Researcher: The target is RNA 2',3'-cyclic phosphodiesterase from Candidatus Roizmanbacteria.

Target sequence: MRLFLGVSIPNESTKQMRTSIEAIKNEYPEFDWIPEENYHLTIFFFGERSEDKIPDMIEGIEQTIFDLDQTQLSMSRLGLFVKKGITMHVAYERNKTIEIIHDRIISILGSQTPQMHDIYIPHTTVAKYKLPSKQQYFHLKKKIQKISIDIEFQLDTLHLYESVSKKPFPEYRIIHTFHLQ

Starting minibinder: NNNVDIEAVIEAFKRKYRDKIYSLPSKKLQAVAELLTWPKGLRDEGIKSAEELLRYLEKEGYIPKQ

Structure prediction before any mutation:
């Protein structure tokens, strides 16, 4: 099972995102625009795990959050990652709570995780596209810089998700729900 | 010319300078992280080591000089 710990985006925040990106979405219909039902913030990607490990993972995740209060998350701009292609995303302001959870997962569940050395950048993917030329990248970057994002919501629950391969987009299934204090 | 494994350079940079990257203001942290996702852009700058990548980021104003 392909598993990750994540945050669902509230319906009201999704509406605000839709309004904010409407113009860029109309200008770039050739991008693979992520369906709104798939919007999420990933805290930690576990990758492939066997089903019999899930109870231990649930217990380990409870240990990462047992003393953490609810917090506010703030989406503040659009950004671009360019690994195998463009990933257009909504970036978040830094939040101590999700950074603590991410780092504690490494400590408690950690030696099998590829994120051990990564830089954790919280984001919500809204579109994907093929690898750009340098000129295409900077042109797109200038366009998205003109778009204002100022969307806040309460983080009160986390989900352990299964990512199920489906076309054209994966399906995300909630395996377990966790509550912050 | 002879290609450096820029992806290995980026991974070495992340391991070596993780704490320094996380000490940055949010906007600079995000800008650095986005730049690190584009190996071709960094290869085109002639970066061959984690130390050269740090120097490049200092020169460009992403990371303050020591």

Modeller: All structures and outcomes here are computed predictions, untested by experiment.

Researcher: What happens to predicted affinity when K14T+R15T+Y22H is introduced into the binder?

Modeller: It falls, so the starting design remains the running best. All three positions lie in the binder's first helix. K14 forms a salt bridge with target D118 and lies against I119, R15 rests on target H117, and Y22 touches target I119 and hydrogen-bonds to R94 and the Y120 backbone. The mutant has no reliable placement on the target. Shorter side chains may loosen the hold on the target's H117–Y120 loop, but no single substitution can be blamed.

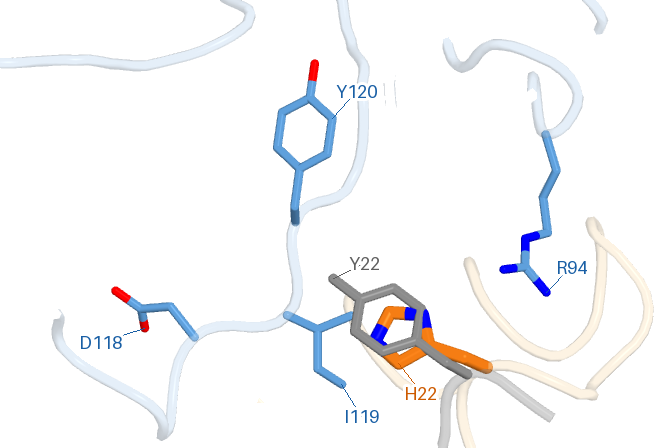
Y22H near target R94, D118, I119 and Y120, with the old side chain gray, the new one orange and target residues blue. In every panel, a dashed line is a polar contact in that particular model; some don't hold up in repeat predictions, and the text doesn't count them.

Researcher: Characterise the binding outcome of T37S.

Modeller: Greatly improved predicted binding, and this mutant becomes the running best. In the second helix, serine does what threonine did, lying against target F81 and hydrogen-bonding to the backbones of V82 and K83. Elsewhere, binder S26 gains a hydrogen bond to the target R94 backbone, and binder Q30 shifts its packing from target R77 to A91. Losing a methyl group may let the helix settle better, though the contacts hardly explain so large a gain.

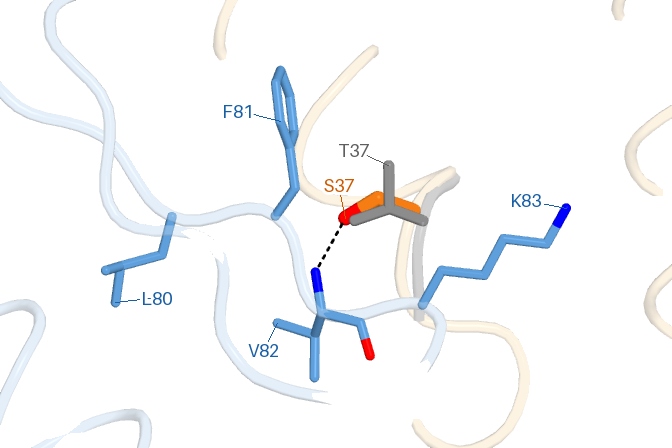
T37S beside target L80, F81, V82 and K83.

Researcher: Is binding worse or better with G41Y?

Modeller: Better, by the prediction, so Y41 joins S37 in the running best. Glycine here in the third helix has no lasting contact, whereas tyrosine reaches the target's helical residues K134 and F138. An aromatic ring suits both a phenylalanine and the hydrocarbon stretch of a lysine, which probably accounts for the gain. Binder E34 also picks up a salt bridge with target K141.

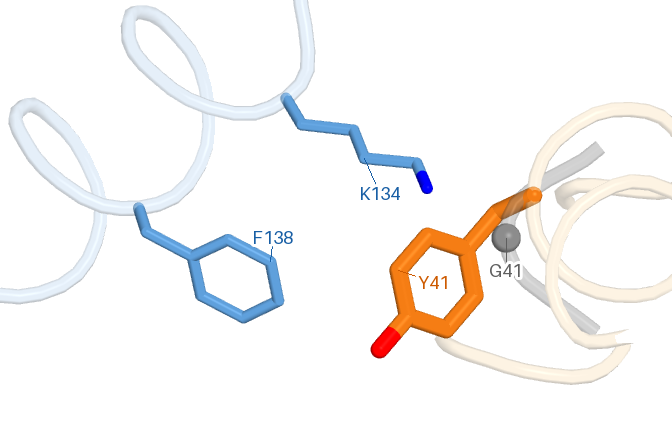
G41Y with target K134 and F138.

Researcher: What does E11N do to affinity?

Modeller: Predicted affinity holds steady, and the running best is unchanged. E11, in the first helix, only grazes target P114 and H117, and asparagine makes no persistent contact. The negative charge seems to contribute little at this edge of the interface.

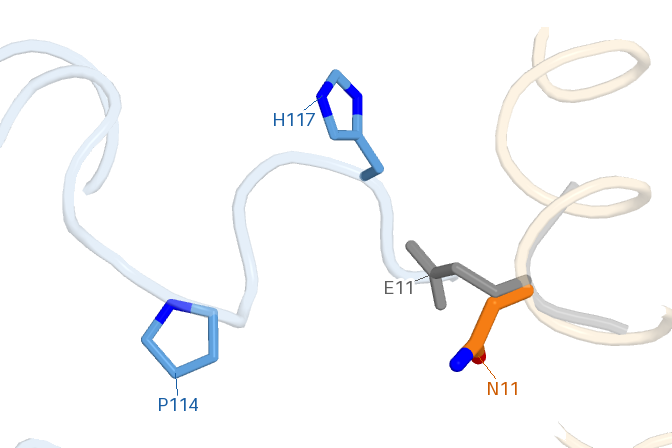
E11N near target P114 and H117.

Researcher: How would you characterise binding with Y22D?

Modeller: Essentially unchanged in the model, so Y22 stays. Aspartate keeps the main-chain hydrogen bond to target R94 but loses the contacts with I119 and the Y120 backbone. Binder R18 also loses its salt bridge with target D103, and binder E11 comes close to the similarly charged target D118. In return, binder L24 bonds to target R94 through its backbone and binder L29 reaches target I119. These neighbours may compensate for the missing ring.

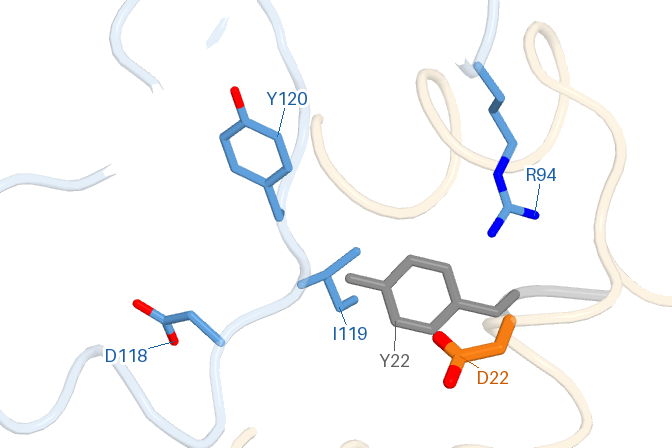
Y22D with target R94, D118, I119 and Y120.

Researcher: Is binding worse or better with E11D?

Modeller: Neither, as predicted, and the substitution is not kept. The shorter acid gives up glutamate's glancing contact with target P114 and H117, while binder Y22 gains packing against target R94. As with asparagine, position 11 appears too peripheral to matter much.

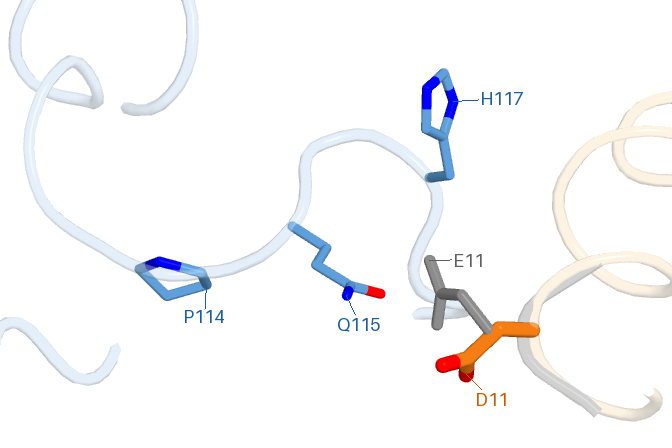
E11D near target P114, Q115 and H117.

Researcher: What happens to affinity with Q30E+W38F+Y41G?

Modeller: Predicted affinity falls sharply, and the running best stands. Q30, in the second helix, hydrogen-bonds to target R77 and H89 and lies against R77 and A91; glutamate retains only the H89 bond. W38, in the loop after that helix, covers target V82, P132, K134 and Y137, while the smaller phenylalanine reaches just V82 and Y137. Glycine at 41 gives up target K134 and F138, and binder E34 slips off target G79 and F81. Reduced coverage of the target's helix and strands is a plausible cause, though the three effects cannot be separated.

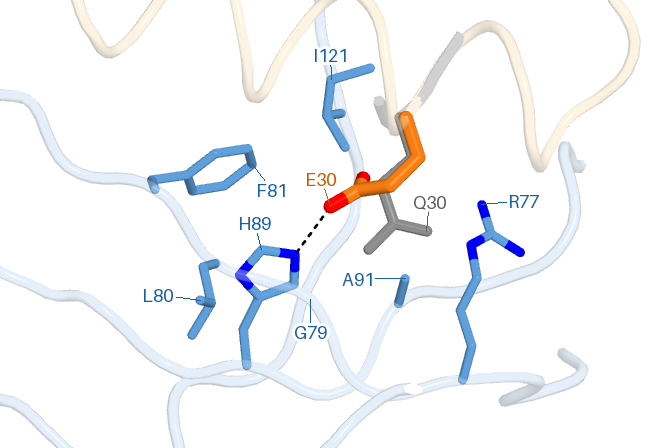
Q30E with target R77, G79, L80, F81, H89, A91 and I121.

Researcher: Characterise the binding outcome of E34K.

Modeller: Severely impaired predicted binding, so E34 is retained. From the second helix, this glutamate lies across the target's strand residues G79, L80, F81 and H89 and forms a salt bridge with K141. With lysine, the binder has no dependable position on the target. Charge reversal is the likely reason, since it puts a positive group near target K141 and R77.

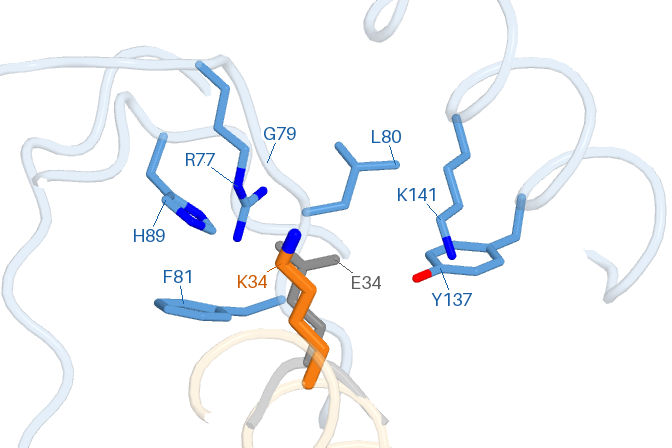
E34K among target R77, G79, L80, F81, H89, Y137 and K141.

Researcher: Is binding worse or better with E7K+K27E+A33I?

Modeller: Neither; the prediction is about level, and none of these is carried forward. Position 7, in the first helix, has no stable target contact with either residue. In the second helix, glutamate at 27 rests on target R77 just as lysine did, with no salt bridge appearing. Isoleucine at 33 keeps alanine's contact with target I121 and adds I119. The larger hydrophobic group seems to fit, but any benefit could be masked by the other substitutions.

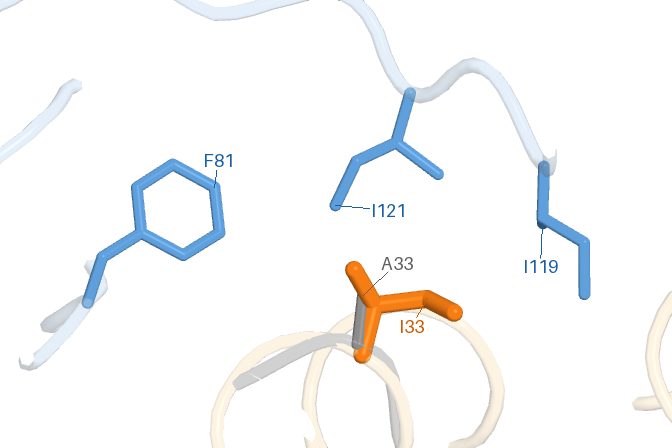
A33I with target F81, I119 and I121.

Researcher: What happens to affinity when L24E is introduced?

Modeller: It drops steeply in the prediction, so L24 stays. This residue sits in the loop between the first two helices, and both leucine and glutamate merely brush target R94. Farther away, binder K14 loses contact with target I119, and binder E34 with target H89. The local contacts don't explain the drop. Leucine may help hold the binder's own helices in position, a job a charged side chain would do poorly.

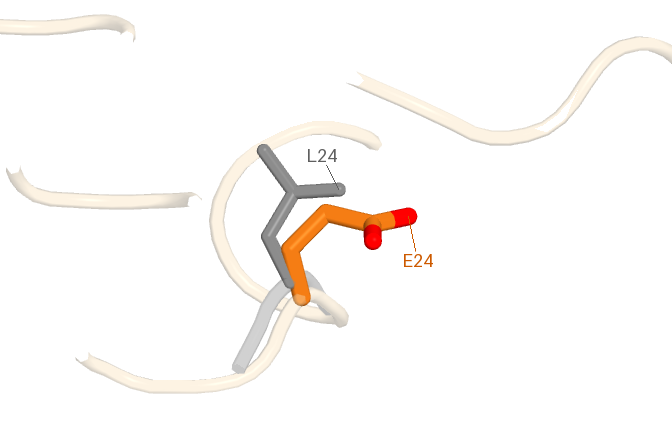
L24E, with no target residue near enough to be drawn.

Researcher: How does binding fare with Y41A?

Modeller: Modelled binding is impaired, and Y41 remains in the running best. Alanine makes no lasting contact with target K134 or F138, and a salt bridge between binder E45 and target K134 also disappears. Alanine favors helices, so tyrosine's advantage over glycine probably comes from covering this patch rather than simply from stiffening the helix.

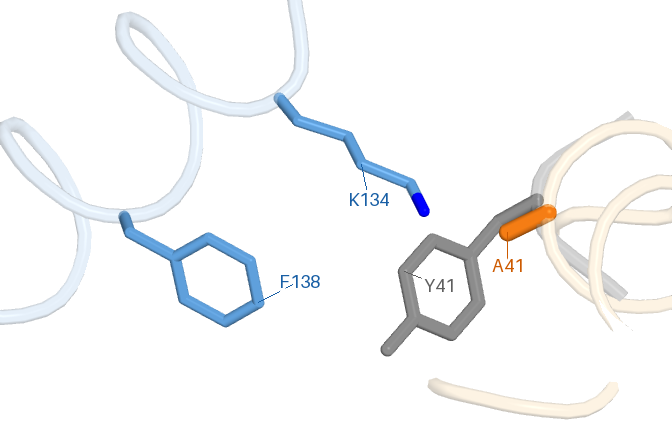
Y41A with target K134 and F138.

Researcher: Is binding worse or better with K16E+L29F+Q30N?

Modeller: Better, the model predicts, and all three enter the running best. Position 16, in the first helix, has no sustained target contact before or after. In the second helix, phenylalanine at 29 keeps leucine's contacts with target R94 and I121 and extends to I119. Asparagine at 30 trades glutamine's contacts with target R77, H89 and A91 for a hydrogen bond to the Y92 backbone. Binder Y22 gains packing on target R94 and E99, and the binder L24 backbone bonds to target R94. A ring spanning the isoleucines is an appealing explanation, but the credit belongs to the combination.

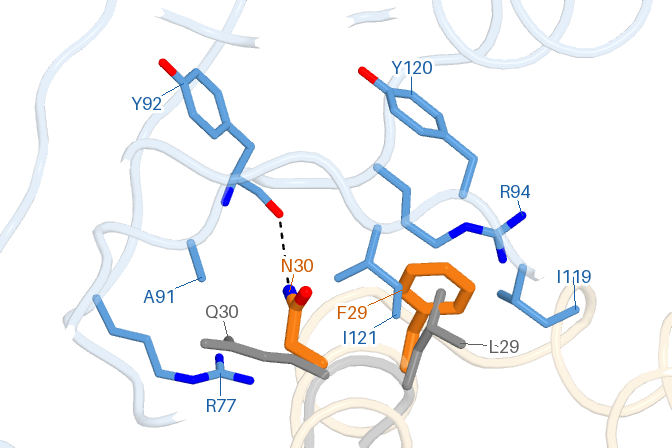
Q30N and L29F with target R77, A91, Y92, R94, I119, Y120 and I121.

Researcher: What does R43K do to affinity?

Modeller: Computed affinity holds steady, and R43 stays. Neither side chain engages the target from this spot in the third helix, and the positive charge is preserved, so there is little reason for a change.

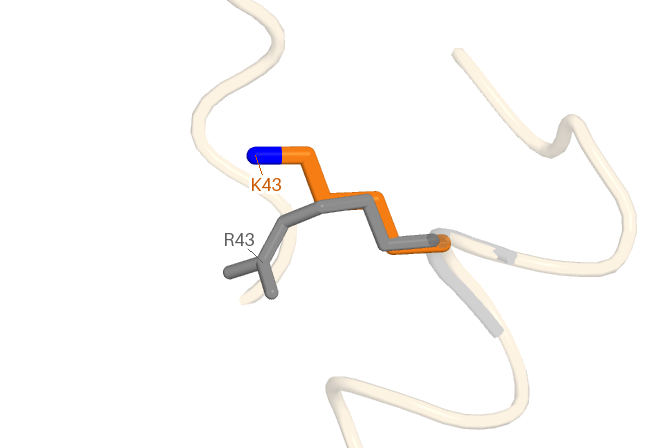
R43K, with no target residue within drawing range.

Researcher: Characterise the binding outcome of K27R+E34F+Y41L.

Modeller: Heavily impaired predicted binding, leaving the running best as it is. At 27, arginine only skims target R77, as lysine does. Phenylalanine at 34 touches target Y137 but loses glutamate's packing on G79, L80 and F81, its hydrogen bond to the L80 backbone and its salt bridge with K141. Leucine at 41 loses target F138 and scarcely reaches K134. The single substitutions at 34 and 41 suggest that both changes could contribute.

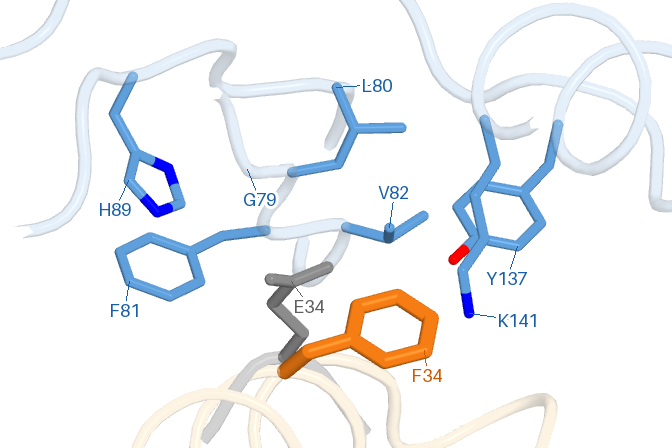
E34F among target G79, L80, F81, V82, H89, Y137 and K141.

Researcher: Is binding worse or better with R18K+F29Q+E34W?

Modeller: Much worse, as modelled, and none is kept. In the running best, R18 in the first helix forms a salt bridge with target D103 and lies on I119, F29 covers target R94, I119 and I121, and E34 links the target's strand to K141. The mutant cannot be placed with confidence, so its contacts are unknown. Lysine has less reach than arginine, glutamine is polar, and tryptophan is bulky and uncharged. Any of these might matter.

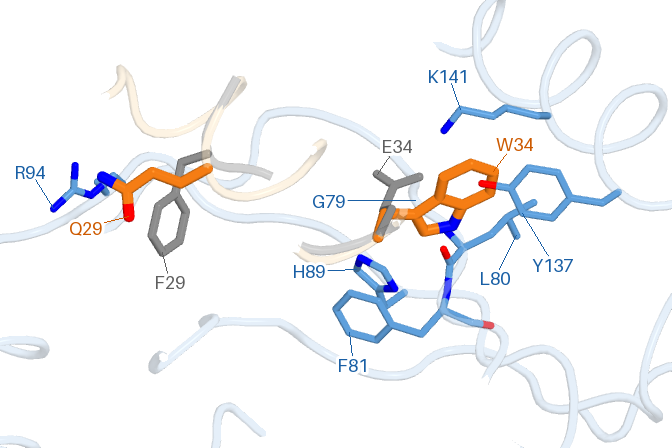
E34W and F29Q, laid onto the earlier design's pose, with target G79, L80, F81, H89, R94, Y137 and K141.

Researcher: Which design comes out best overall?

Modeller: The one carrying K16E+L29F+Q30N+T37S+G41Y. It is predicted to bind far better than the starting design, and its interface is modelled with confidence.

Final sequence: NNNVDIEAVIEAFKREYRDKIYSLPSKKFNAVAELLSWPKYLRDEGIKSAEELLRYLEKEGYIPKQ

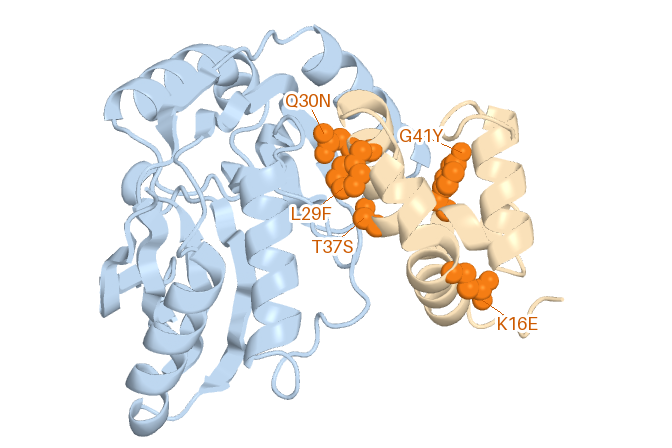
The whole final complex, with the target pale blue, the binder pale orange and side chains that differ from the start as orange spheres.

Researcher: What does this target want from a binder?

Modeller: The predictions favor glutamate at binder position 34, against the target's G79–F81 strand and paired with K141. They favor serine over threonine at 37, beside target F81–K83, and a large ring such as tyrosine at 41, over target K134 and F138. Binder W38 covers the adjoining patch, though it is never varied alone.

At the other end, target I119 and I121 are covered by binder I21, Y22, F29 and A33 and the hydrocarbon parts of K14 and R18. Binder R18 also pairs with target D103, while binder S26 and N30 hydrogen-bond along the target's Y92–R94 backbone. F29 and N30 are supported only as part of a combination. Binder positions 11 and 43 tolerate the polar replacements tried, and 22 accepts aspartate.

The predictions argue against lysine at 34, and less directly against aromatic residues there. They also disfavor glycine or alanine at 41, and glutamate in place of L24, a residue that seems to matter despite having little contact with the target.